Antibody variants against an HPr family phosphocarrier protein

A phenylalanine on a target loop is the most distinctive residue of this site, with side chains from both antibody chains gathered around it. The target is an HPr family phosphocarrier protein from Lachnospiraceae, and the binder is an antibody Fv. All structures and binding effects here are model predictions, and experiments might show otherwise.

Target sequence: MRKEVKVSLGCKSQIVQFINMNSKSSCEIDVQDGHSYIDGKSIVGLLSLNLFKPLDVTVIGDDKKITDLIDSYGSHQLLIG

Starting Fv: VH: QVQLQESGPGLVKPSETLSLTCTVSGFSADDHFLHWVRQAPGKGLEWLGVIFGDLLTIYNTPFTSRLTISVDTSKNQFSLKLSSVTAADTAVYYCARGNENGMPHWGQGTLVTVSS VL: EIVLTQSPDFQSVTPKEKVTITCRASQSINSNLHWYQQKPDQSPKLLIKHASTLVSGIPSRFSGSGSGTDFTLTINSLEAEDAATYYCQQIESSLLTFGQGTKLEIK

Numbering is sequential along each chain. On the target, Phe52 lies in a loop running from Asn50 to Pro54, while a second loop, Ser8 to Cys11, leads into a helix bearing Lys12, Ser13 and Ile15. Each mutant is compared with the baseline, the best design so far.

The first mutant is VH Leu55→Ile/VL Glu92→Arg. Leu55, in CDR-H2, rests against target Lys12 and Leu47, while Glu92, in CDR-L3, forms a salt bridge with target Lys53 and a backbone hydrogen bond to Asn50. The pair is expected to hurt badly. The model cannot place this mutant reliably, so there are no new contacts to read. Putting a positive charge beside Lys53 is a plausible cause, but the two changes cannot be separated.

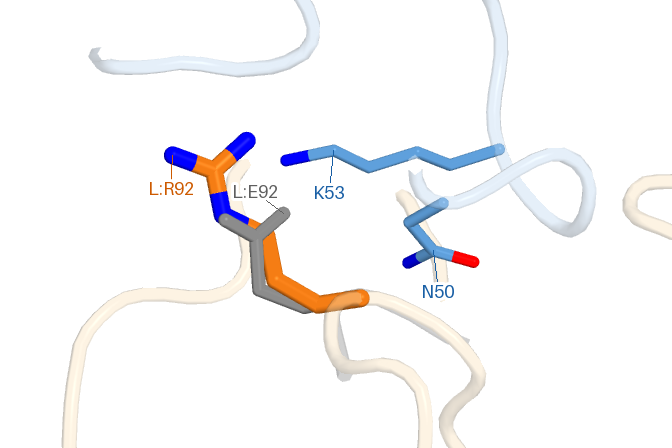
VL Glu92→Arg laid onto the baseline pose, with the old side chain gray, the new one orange, and target Asn50 and Lys53 blue. The close-ups each come from a single predicted structure, whose polar contacts are dashed; a bond that most other predictions lack is treated as absent in the text.

VH Glu100→Ser shortens a CDR-H3 residue that hydrogen-bonds to target Ser8 and lies against Phe52, Lys53 and Pro54. This is predicted to stabilize the complex, and the mutant becomes the baseline. Serine keeps the bond to Ser8 and the contacts with Phe52 and Lys53, and VH Asp30 gains a backbone hydrogen bond to target Lys12. A small polar group probably does the same job with less crowding.

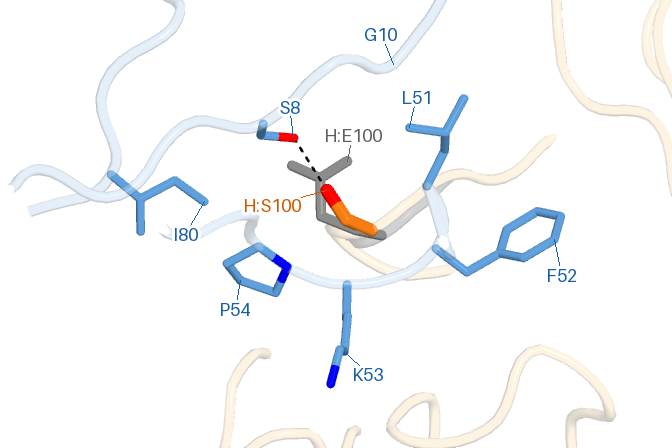
VH Glu100→Ser, with target residues including Ser8, Phe52, Lys53 and Pro54.

In CDR-H1, VH His32→Ile replaces a ring that touches target Cys11. The mutant is expected to be a weaker binder. Isoleucine still touches Cys11, and VH Asp30 trades its backbone bond to target Lys12 for a salt bridge. These contacts do not explain the loss.

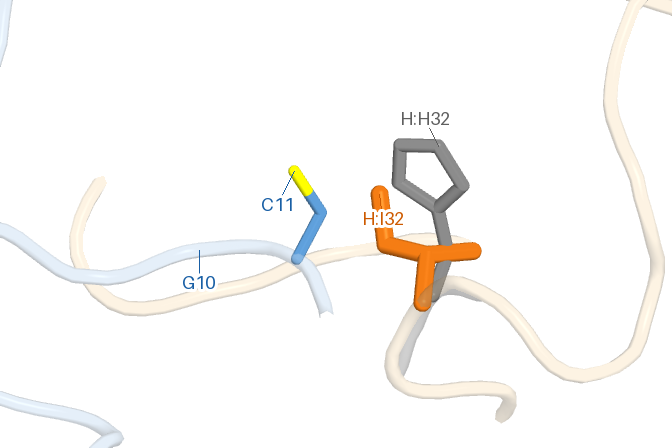
VH His32→Ile beside target Gly10 and Cys11.

Next comes VH Asp31→Arg/VH Leu55→Ile. Asp31, in CDR-H1, hydrogen-bonds to the backbone of target Lys12 and Ser13, and Leu55 sits against Lys12 and Leu47. By the model, this mutant is far less likely to bind, and no dependable pose emerges. Arginine should be a poor partner for backbone amides at the start of a helix, although the isoleucine, also present in the first mutant, could share the blame.

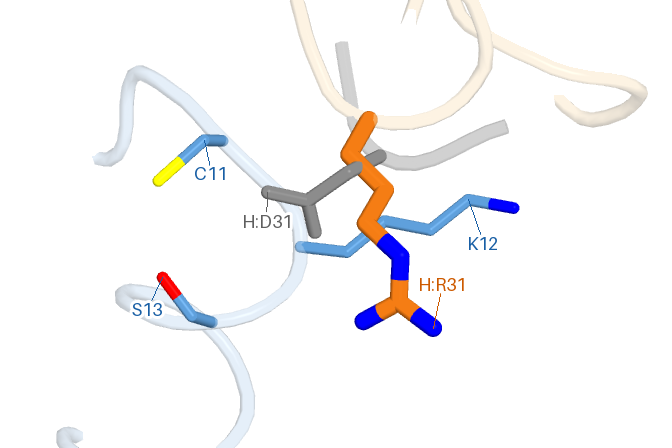
VH Asp31→Arg beside target Cys11, Lys12 and Ser13.

VH Phe33→Leu removes a CDR-H1 ring that spans both target loops, touching Gly10 in one and Leu51 and Phe52 in the other. The change is predicted to destabilize the complex severely, leaving the binding geometry uncertain. Hydrophobic character alone seems insufficient here, and the reach and flat face of the ring may matter.

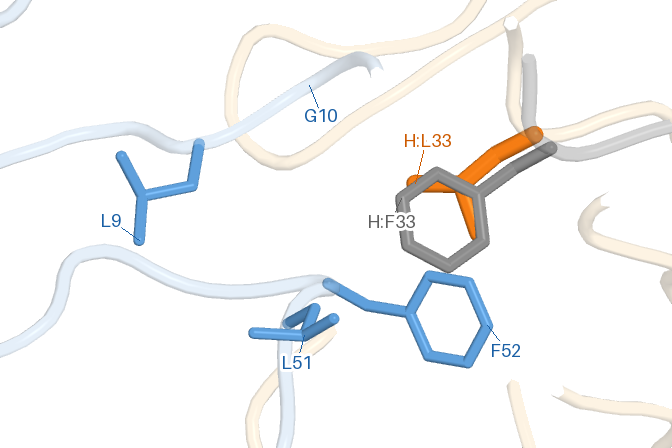
VH Phe33→Leu among target Leu9, Gly10, Leu51 and Phe52.

VH Ser100→Arg puts a long, charged side chain where serine bonds to target Ser8 and meets Phe52 and Lys53. This is expected to make a much weaker binder, and the model finds no convincing arrangement for it. Since serine also outranks glutamate, space is probably limited, and arginine may add repulsion from Lys53.

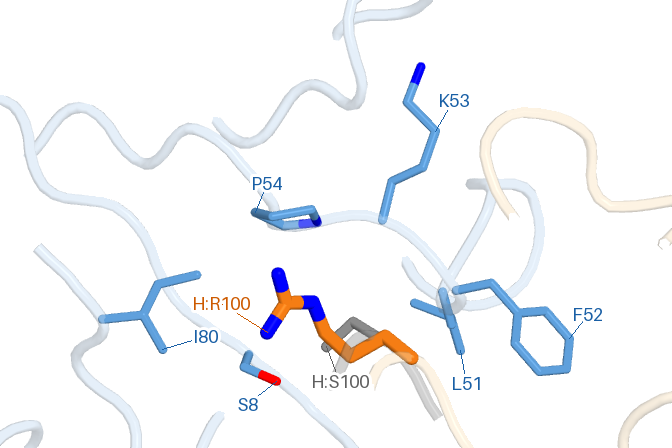
VH Ser100→Arg, with target residues including Ser8, Phe52 and Lys53.

With VH Phe33→His, a smaller, polar ring replaces the one lying against target Gly10, Leu51 and Phe52. The change is expected to hurt, though less than leucine does. Histidine holds on to Phe52 alone, which suggests that it fills part of the role but cannot bridge the loops.

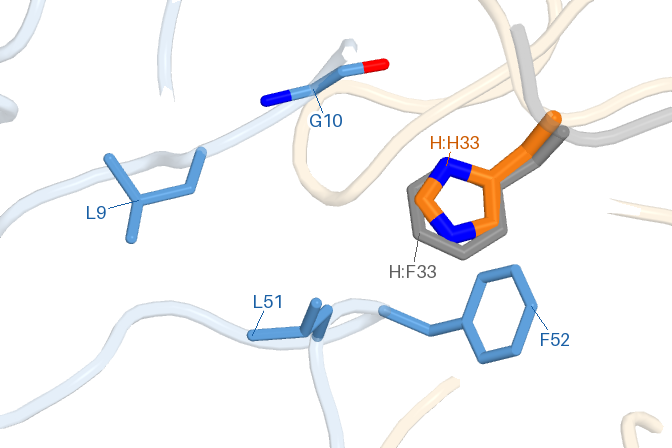
VH Phe33→His among target Leu9, Gly10, Leu51 and Phe52.

VH Asp31→Leu swaps the acid that bonds to the backbone of target Lys12 and Ser13 for a hydrocarbon of similar shape. The mutant is less likely to bind, by the model. Leucine leans on Lys12 and keeps the bond between the two main chains, but the other hydrogen bonds go, as does the one from VH Asp30 to Lys12. Packing apparently cannot replace a hydrogen bond acceptor here.

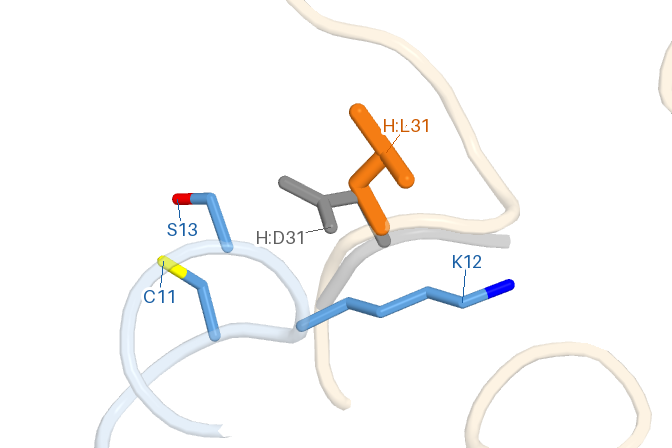
VH Asp31→Leu with target Cys11, Lys12 and Ser13.

VH Asp31→Glu lengthens that same acid, facing the backbone of target Lys12 and Ser13, by one methylene. This is expected to help, and it joins VH Ser100 in the baseline. Glutamate keeps the main-chain bond with Lys12, bonds to both backbone and side chain of Ser13, and lies along Cys11 to Ser13. VH Asp30 also gains a salt bridge with Lys12. The extra reach probably improves the fit around the end of the helix in this setting.

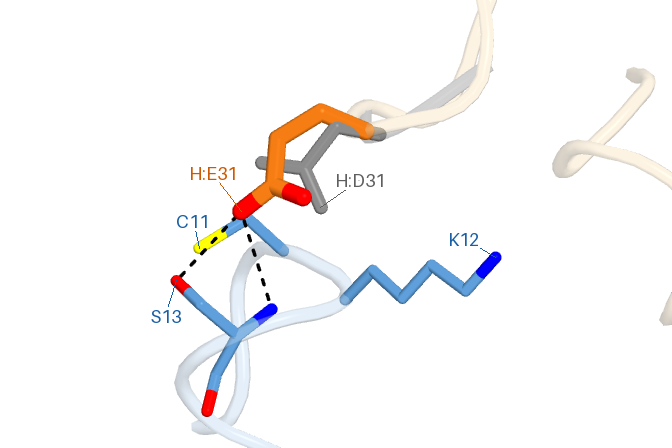
VH Asp31→Glu with target Cys11, Lys12 and Ser13.

VH Asp30→Ile/VH Ile58→Val alters the CDR-H1 acid now paired with target Lys12 and a CDR-H2 residue that only grazes target Phe52. Together they are predicted to destabilize the complex greatly. Ile30 hardly reaches Lys12, and Val58 makes no lasting contact. VH Asp54 picks up a salt bridge with Lys12, but VH Glu31 loses its contact with target Cys11 and a bond to Ser13, and VL Ser94 leaves target Asn50. A disturbed CDR-H1 network may be responsible, though neither change is tested alone.

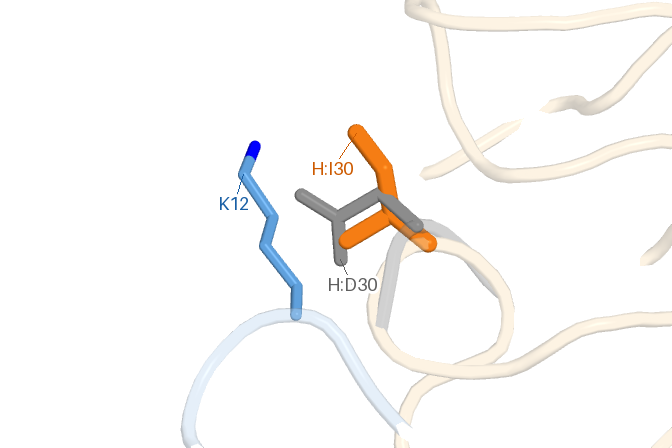
VH Asp30→Ile beside target Lys12.

VH Val50→Trp greatly enlarges a CDR-H2 side chain that sits against target Phe52. The mutant is expected to be a far weaker binder. Tryptophan finds no steady contact, and the light chain loosens: VL Asn32 parts from target Lys53, VL His50 parts from target Pro54, and VL Ile91 loses its backbone bond to target Asn50. The indole is probably too large for the space and displaces the loop.

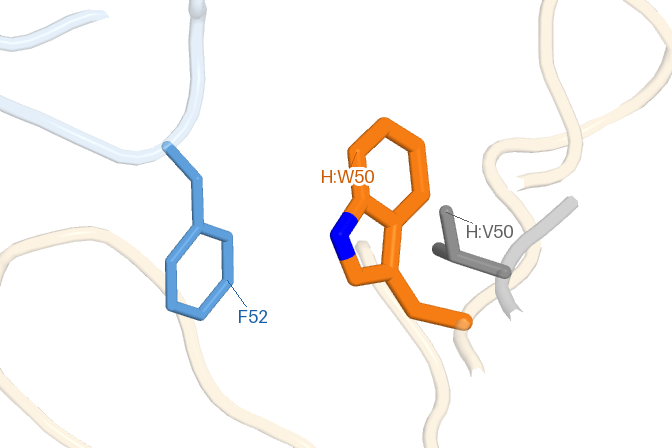
VH Val50→Trp beside target Phe52.

VH Glu31→Val puts a short, branched hydrocarbon in place of the acid that runs along target Cys11 to Ser13 and bonds to Ser13. This is expected to hurt a great deal. Valine retains only the main-chain bond and packing with Lys12. The VH Asp30 salt bridge disappears, along with a hydrogen bond from VL Glu92 to target His35. As with leucine, the likely problem is a side chain that cannot accept hydrogen bonds.

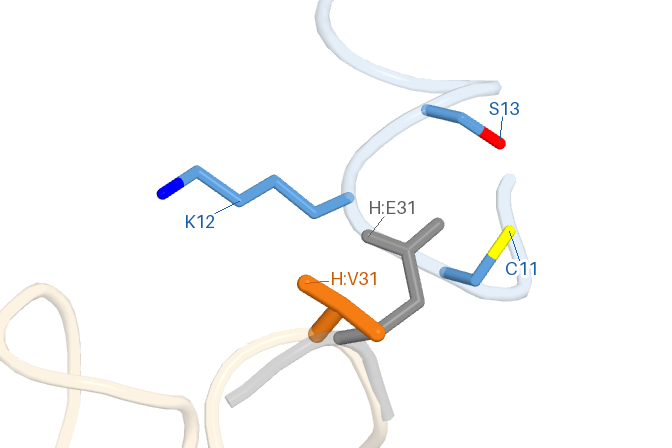
VH Glu31→Val with target Cys11, Lys12 and Ser13.

VH Phe52→Leu/VL Asn32→Tyr involves both chains. The antibody's own Phe52, in CDR-H2, contacts target Cys11, Lys12 and Ile15, while Asn32, in CDR-L1, touches target Lys53. The mutant is expected to be a much stronger binder, and both changes enter the baseline. VH Leu52 touches only Lys12, but VH Asp54 gains a salt bridge to that lysine and VH Leu55 settles against it. VL Tyr32 covers target Lys53 and Pro54, as VL His50 gives up Pro54 and VL Glu92 loses its packing against Lys53. Tyrosine may offer the loop a broader surface, and leucine may let CDR-H2 close around Lys12, but the credit cannot be assigned to either.

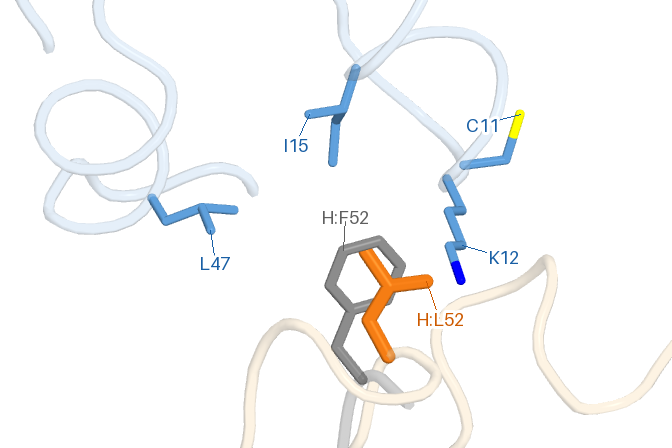
VH Phe52→Leu among target Cys11, Lys12, Ile15 and Leu47.

VH Val50→Trp returns on this new baseline, where valine still touches target Phe52. It is predicted to destabilize the complex, though less sharply than before. Tryptophan only brushes Phe52, this time without losses in the light chain. The extra bulk again seems to fit less well than valine.

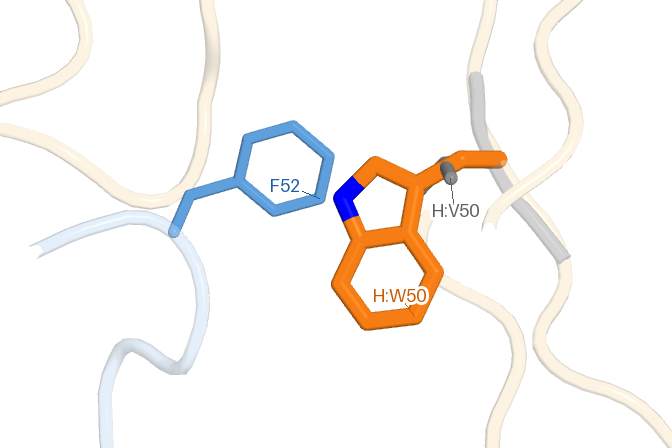
VH Val50→Trp next to target Phe52.

VH Phe33→Ser strips away the ring that meets target Gly10, Leu51 and Phe52. By the model, binding becomes less likely. Serine touches only Phe52, which gains a contact from VH Leu56 and loses one from VL Leu96, and VH Asn99 no longer bonds to the backbone of target Gly10. Losing the bridge between the loops is again the likely cost. The contacts do not explain why leucine, on an earlier baseline, costs more than serine.

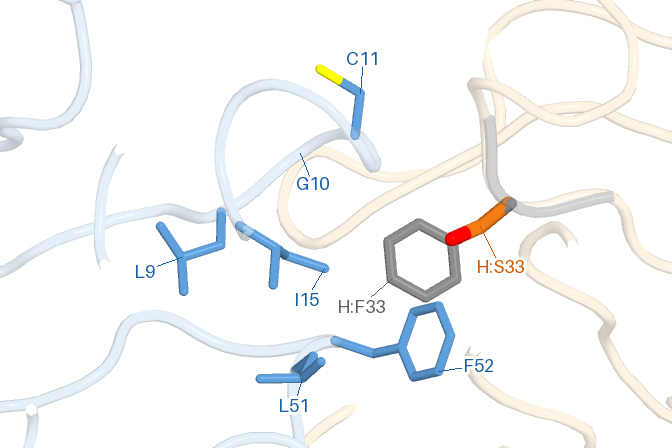
VH Phe33→Ser among target Leu9, Gly10, Cys11, Ile15, Leu51 and Phe52.

VH Glu31→Asp shortens the acid that touches target Cys11 and hydrogen-bonds to Lys12 and Ser13. Predicted binding is essentially unchanged, and the baseline keeps glutamate. Aspartate now also reaches Cys11 and the Ser13 side chain, so the earlier advantage of glutamate appears to depend on its surroundings.

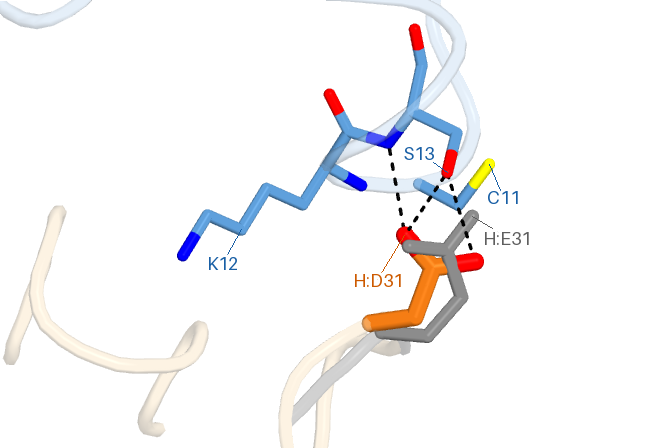
VH Glu31→Asp with target Cys11, Lys12 and Ser13.

The best design of the series carries VH Asp31→Glu/VH Phe52→Leu/VH Glu100→Ser/VL Asn32→Tyr. It is expected to be a much stronger binder than the starting Fv, and its interface is modelled with confidence.

Its sequence: VH: QVQLQESGPGLVKPSETLSLTCTVSGFSADEHFLHWVRQAPGKGLEWLGVILGDLLTIYNTPFTSRLTISVDTSKNQFSLKLSSVTAADTAVYYCARGNSNGMPHWGQGTLVTVSS VL: EIVLTQSPDFQSVTPKEKVTITCRASQSINSYLHWYQQKPDQSPKLLIKHASTLVSGIPSRFSGSGSGTDFTLTINSLEAEDAATYYCQQIESSLLTFGQGTKLEIK

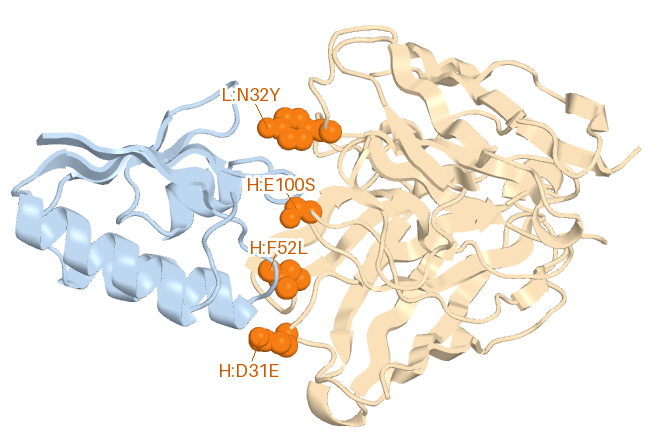
The whole final complex, with the target pale blue, the binder pale orange and side chains that differ from the start as orange spheres.

The predictions favor a binder that encloses target Phe52 without crowding it. VH Phe33 does best as a full phenyl ring reaching both loops, and VH Val50 as a compact hydrophobic residue, with VH His35, VL Ile91 and VL Leu96 completing the enclosure. At VH position 100, a small polar side chain that bonds to target Ser8 is preferred.

At the start of the target helix, they favor an acid at VH position 31, either glutamate or aspartate, to accept hydrogen bonds. Target Lys12 is met by a further acid, VH Asp54 in the best design, and by VH Leu52 and Leu55. Across the site, VL Glu92 pairs with target Lys53, and VL Tyr32 covers Lys53 and Pro54, though this tyrosine and VH Leu52 are supported only as a pair.

The changes to avoid, by the model, are leucine or valine at VH 31, isoleucine at VH 32, smaller residues at VH 33, tryptophan at VH 50 and arginine at VH 100. Removing the charge of VH Asp30, or reversing it at VH 31 or VL 92, also looks unfavorable beside these two lysines, but that evidence comes only from double mutants.